# A minibinder against a Paenibacillus DUF1259 protein

The starting design is a 75-residue minibinder that lays its four-stranded sheet against a helix and neighboring strands of its target, a DUF1259 domain-containing protein from Paenibacillus.

Target sequence: MINKALCARLAKIIGGQVASTQPACVVQTLRNLNVKILGRRSRSPLTLPFALSVESSDSRGRTLNLGETVILESEINPFVSELRKRGIKITAIHNHWLFQSNPFKYIHWESIDNPVAFVEKSAAAARAVGILPKK

Starting design: MSFEVLITVNGIPETFYVEGARNAVEAARRVLRRVMREDGLSREEAKPALILVWNLDTQEASFFDARKLIDKILN

A model of the two together, with the target as the first chain:
């Protein structure tokens, strides 16, 4: 069962905050990247997220888990490798701004798994490559 | 060598398995050409595609941005 206490725990694991508890638990932090949209620096969670969501718990306590992060090209290969070591495949990689060259992309991963395990694996992979700060 | 190739075009991800490619660039080229043919994409329409290649034999990841790759492949 996904409750407010579990969602707060998941936020702590990534060093972030609870962004939503309904209809899903969403935890996030913003990456400290200097990126511009239409010539202006963006600090928006639409631009700079490292975000995880968990929802739809089954009878065995496994949830539908989704991850998304803004990612620099240099981080892609090592991040994919760190997720694969933990049994997690990338399920999408794309631009939010399709018709211009961008030094940053958006990468997604997913699982049906124990929600704490998913968040711990995601955070560990992200810390290993510098997407999340190390403690 | 064998590759798992994830390509995203127009927000739609697809996974292909490529056998007998010599390297990740060849695997990426094969998948991009296939998708362009099957979806009827011009070079400009294919440029937003992003390709992630996983080498199933060496367990190495290789990322390709079609915007950079198309100019080298199709010349």

Binder residues L6, L50, L52, W54 and F63 cover a largely nonpolar target patch around V80, I90 and I93. The binder's backbone at A61 and F63 hydrogen-bonds to target N77, and salt bridges flank the patch.

All structures and outcomes here are computed rather than measured, so every effect on binding is a prediction. Each trial modifies the incumbent, the best design so far. Replaced residues belong to the binder, and the residues they contact belong to the target.

## Trial 1: L6->Q, P13->I, K68->R

L6 rests against I90, T91 and A92, P13 touches A92, and K68 forms a salt bridge with E73. The predicted outcome is a strongly destabilized complex.

The variant has no reliable placement on the target. Polar glutamine may suit leucine's nonpolar surroundings poorly, though the replacements cannot be judged separately.

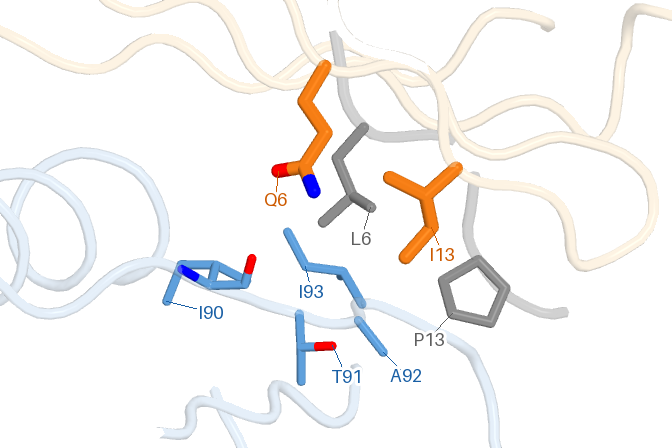
L6->Q and P13->I near target I90, T91, A92 and I93, with old side chains gray, new ones orange and target residues blue. These views use one predicted model apiece and draw its polar contacts as dashes; the description keeps to bonds found in a majority of the models.

## Trial 2: P13->M, L52->I, A61->K

P13 meets A92, L52 lies against V80 and I90, and A61 sits against N77 and V80. If tested, this variant should come out far behind the incumbent.

Its position is uncertain. Lysine may be too long for alanine's space, disturbing the backbone hydrogen bond to N77.

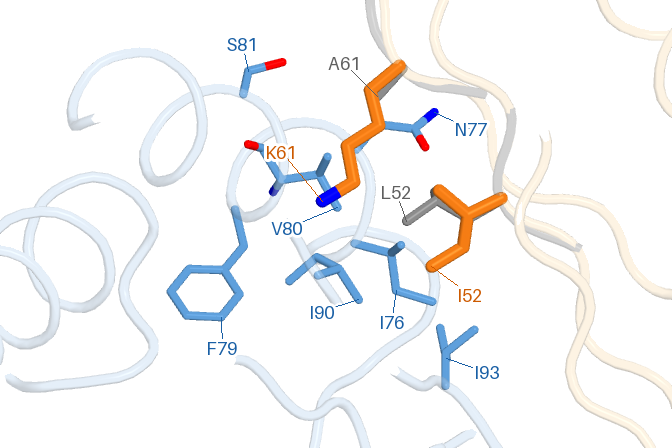
L52->I and A61->K overlaid on the incumbent's pose, near target N77, V80 and I90.

## Trial 3: L50->N, A66->V

L50 contacts I93, H94 and K105, while A66, in the third helix, has no lasting target contact. After these replacements, the binder is predicted to hold the target more tightly than the incumbent does. Both carry forward.

N50 stays against I93 and K105 and hydrogen-bonds to N95 and K105. Binder P48 gains a backbone hydrogen bond to target N95. Asparagine probably suits this polar edge of the patch, although V66, still off the interface, could help indirectly.

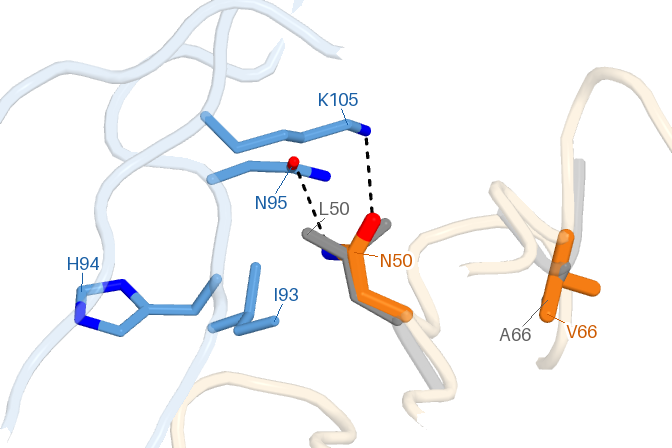
L50->N and A66->V, with target I93, H94, N95 and K105.

## Trial 4: L6->R, P13->F, F63->H

L6 and P13 both touch A92, and F63 nestles among E73, I76, I93 and K105. The takeaway is that predicted binding deteriorates sharply.

No dependable arrangement emerges. Arginine and histidine bring charge or polarity to nonpolar contacts, and either could be responsible, as could the added bulk at position 13.

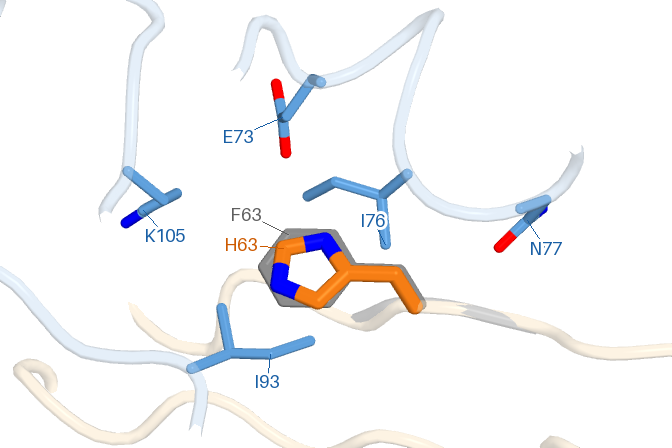
F63->H overlaid on the incumbent's pose, among target E73, I76, I93 and K105.

## Trial 5: Y17->F, F63->W

Y17 only grazes K89, while F63 fills the site between I76 and I93. When these replacements are modeled, the complex is greatly destabilized.

W63 keeps phenylalanine's contacts, and F17 has no persistent partner. However, binder N50 loses its hydrogen bonds to target N95 and K105, along with its packing against K105. The larger ring may displace this neighboring network, though an effect of F17 is not excluded.

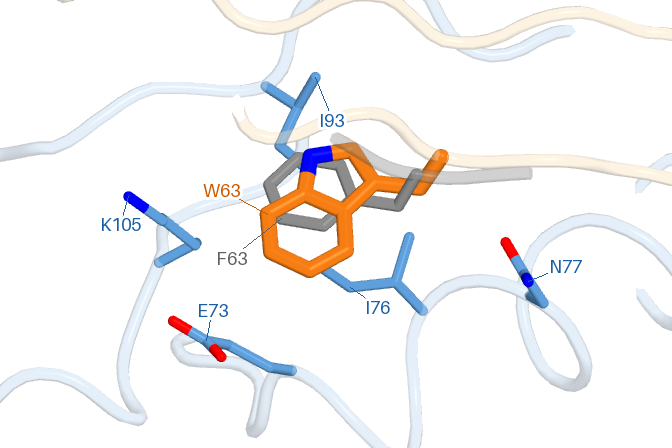
F63->W among target E73, I76, N77, I93 and K105.

## Trial 6: L6->I, L52->I, D65->E

L6 lies along I90 to A92, L52 touches V80, I90 and I93, and D65 pairs with K105 near the like-charged E73. When these replacements enter the incumbent, predicted binding declines steeply.

The new contacts are unresolved. Isoleucine branches closer to the backbone than leucine, so shape may matter as much as hydrophobicity. The longer acid at 65 is another suspect.

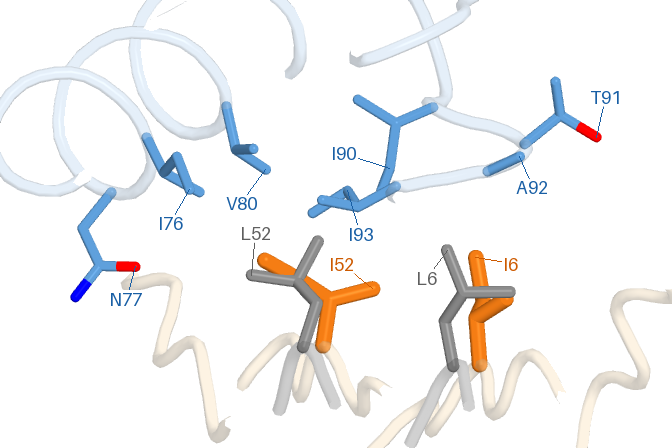
L52->I and L6->I near target V80, I90, A92 and I93.

## Trial 7: L6->W, K68->R

L6 covers I90, T91 and A92, and K68 pairs with E73. The computed outcome is a much less stable complex.

The binder finds no convincing fit. Arginine preserves the positive charge, so tryptophan's bulk against the target strand is the likelier cause.

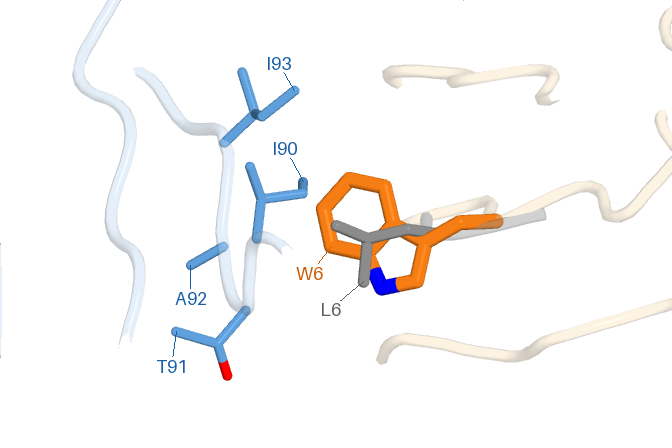
L6->W beside target I90, T91, A92 and I93.

## Trial 8: L6->F, A61->V

L6 faces I90 to A92, and A61 faces the target helix at N77 and V80. In a test, this pair is expected to fall well behind the incumbent.

No trustworthy contacts can be assigned. Both replacements add nonpolar bulk, which suggests limited room at one or both sites.

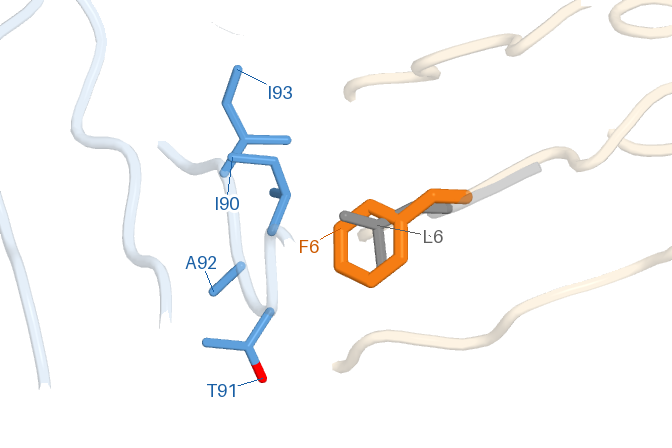
L6->F beside target I90, T91, A92 and I93.

## Trial 9: F63->M, K68->R

F63 contacts I76, I93, K105 and E73, which is also K68's salt-bridge partner. After the replacements, the modeled binder holds on far more loosely than the incumbent.

Its placement is unsettled. Flexible methionine may fill the site less well than a flat, rigid ring.

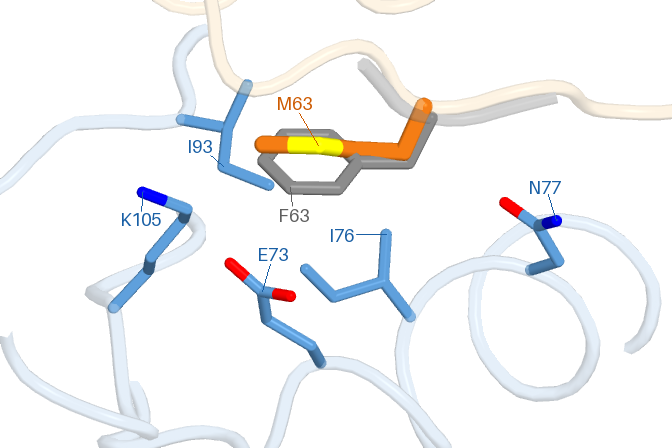
F63->M among target E73, I76, I93 and K105.

## Trial 10: W54->Y, A61->K, K68->H

W54 leans on V80 and R84, A61 adjoins N77 and V80, and K68 pairs with E73. The takeaway is a severe deterioration in computed binding.

Without a reliable structure, the cause is open. Tyrosine offers less surface, lysine may crowd the helix, and mostly neutral histidine is a poor salt-bridge partner.

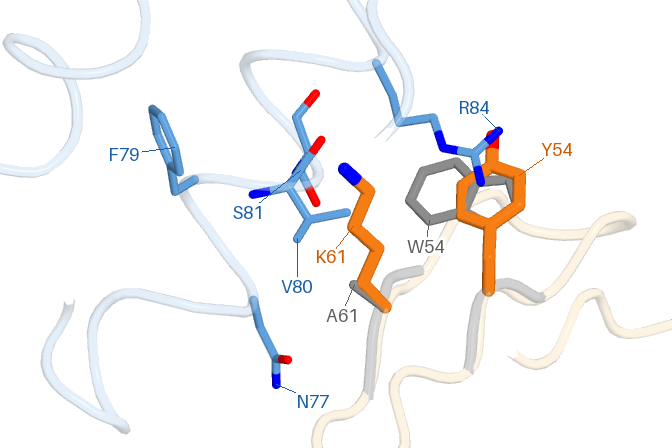
A61->K and W54->Y overlaid on the incumbent's pose, near target N77, V80 and R84.

## Trial 11: V9->L, T58->R, K68->R

V9, in the first strand, and T58, in a loop, lack lasting target contacts, while K68 pairs with E73. When this set is modeled, the complex is stabilized. All three replacements carry forward.

R68 keeps the salt bridge, and L9 and R58 stay off the interface. Binder W54 gains contact with target S81, but binder T8 loses target H94, and binder P48 and N50 lose their hydrogen bonds to target N95. These contacts do not readily explain the gain. Arginine's acceptance here suggests that other replacements drove the losses in trials 1, 7 and 9.

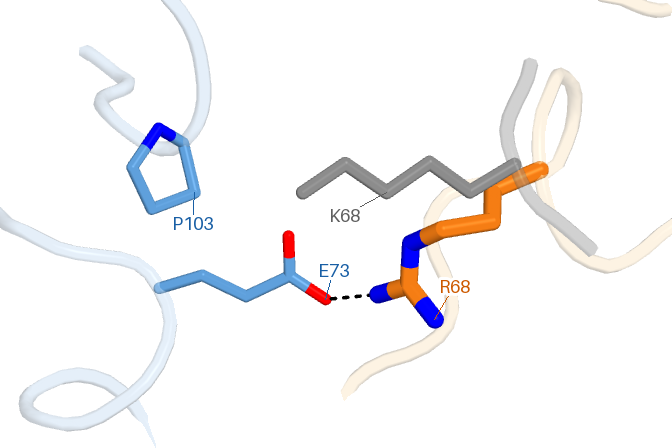
K68->R with target E73 and P103.

## Trial 12: T8->I, N50->D, L52->F

T8 hydrogen-bonds to the backbone of I93, N50 hydrogen-bonds to K105, and L52 meets V80, I90 and I93. With these replacements in the incumbent, predicted binding declines drastically.

No clear binding mode results. Isoleucine lacks threonine's hydroxyl, aspartate puts charge beside I93, and phenylalanine may overfill leucine's space. Any of these could contribute.

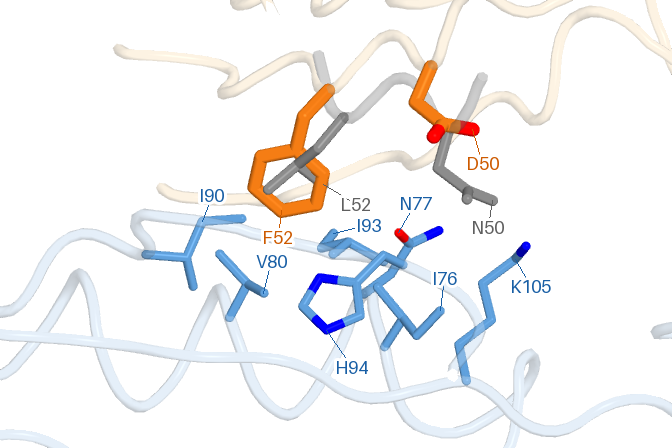
L52->F and N50->D near target V80, I90, I93 and K105.

## Trial 13: L6->I, A61->R, R68->Y

L6 contacts I90 to A92, A61 abuts N77 and V80, and R68 pairs with E73. The expected outcome is a heavily destabilized complex.

The geometry is uncertain. Tyrosine cannot keep the salt bridge, and the other replacements may repeat earlier problems of shape at 6 and size at 61.

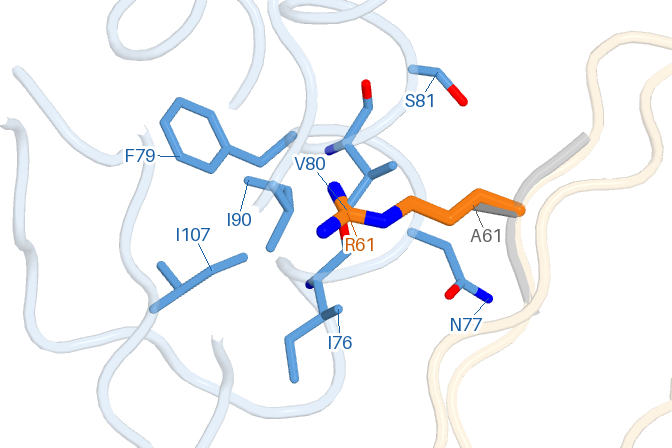
A61->R overlaid on the incumbent's pose, near target N77, V80 and S81.

## Trial 14: E4->D, S62->D, D65->E

E4 forms salt bridges with R84 and K89, S62 brushes N77, and D65 pairs with K105. If tested, this variant should trail the incumbent by a wide margin.

D4 reaches only R84, D62 still skims N77, and E65 retains K105. Binder T8 regains target H94, but binder P13 loses target A92, and binder N50 loses its contact with I93 and its hydrogen bond to K105. Altered acid lengths may shift the sheet, though the added charge at 62 could also matter.

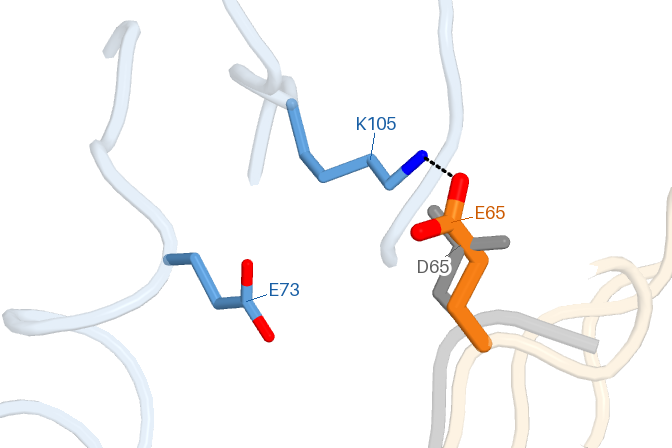
D65->E with target E73 and K105.

## Trial 15: E4->W, W54->L, A61->H

E4 pairs with R84 and K89, W54 covers V80, S81 and R84, and A61 meets N77 and V80. After these replacements, the binder's predicted grip is far looser than the incumbent's.

No credible placement is found. Lost charge pairing, reduced helix coverage and crowding at 61 are all plausible causes.

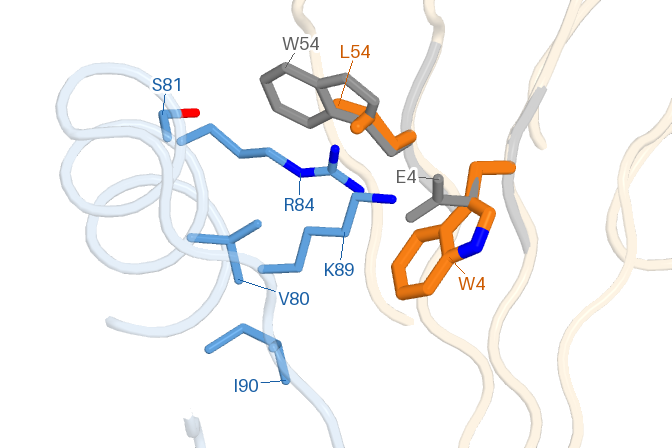
E4->W and W54->L overlaid on the incumbent's pose, near target V80, S81, R84 and K89.

## Trial 16: T8->I, R68->D

T8 touches I93 and hydrogen-bonds to its backbone, while R68 pairs with E73. The takeaway is that modeled binding deteriorates greatly.

The interface cannot be placed reliably. Isoleucine cannot make the side-chain hydrogen bond and aspartate probably repels E73, so either may explain the loss.

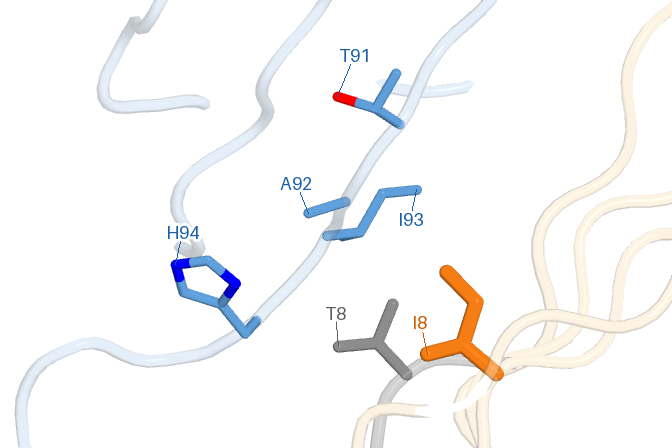
T8->I beside target T91, A92, I93 and H94.

## The resulting design

The best design is the variant from trial 11: MSFEVLITLNGIPETFYVEGARNAVEAARRVLRRVMREDGLSREEAKPANILVWNLDRQEASFFDVRRLIDKILN

It carries V9->L, L50->N, T58->R, A66->V and K68->R. It is predicted to bind far better than the starting design, with a confidently modeled interface.

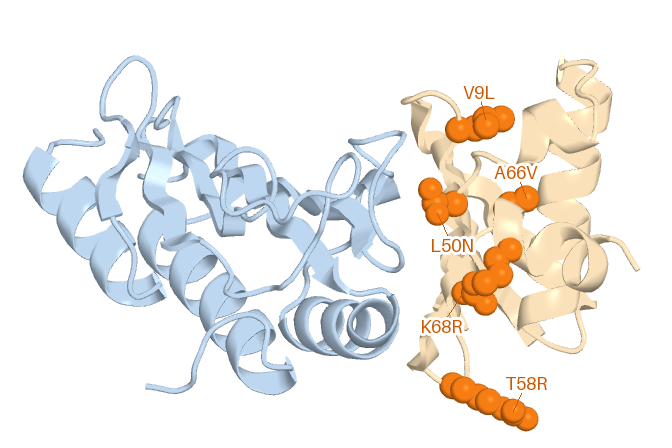
The whole final complex, with the target pale blue, the binder pale orange and side chains that differ from the start as orange spheres.

## What this target wants

The predictions favor a closely fitted nonpolar center on the binder's sheet: leucines at 6 and 52 against target I90 and its neighbors, tryptophan at 54 over V80 and R84, and phenylalanine at 63 between I76 and I93. A small alanine at 61 appears to let the backbone approach target N77.

Around that center, they favor threonine at 8 and asparagine at 50, which hydrogen-bond to the target's I93 backbone and K105 respectively. Complementary charges complete the rim: glutamate at 4 for R84 and K89, aspartate at 65 for K105, and arginine or lysine at 68 for E73.

They argue against enlarging position 61, reshaping the side chains at 6, 52, 54 or 63, removing the hydroxyl at 8, and removing or reversing the rim's charges. Even conservative swaps feature in large predicted losses. Because every trial combines replacements, each single-position preference remains an inference.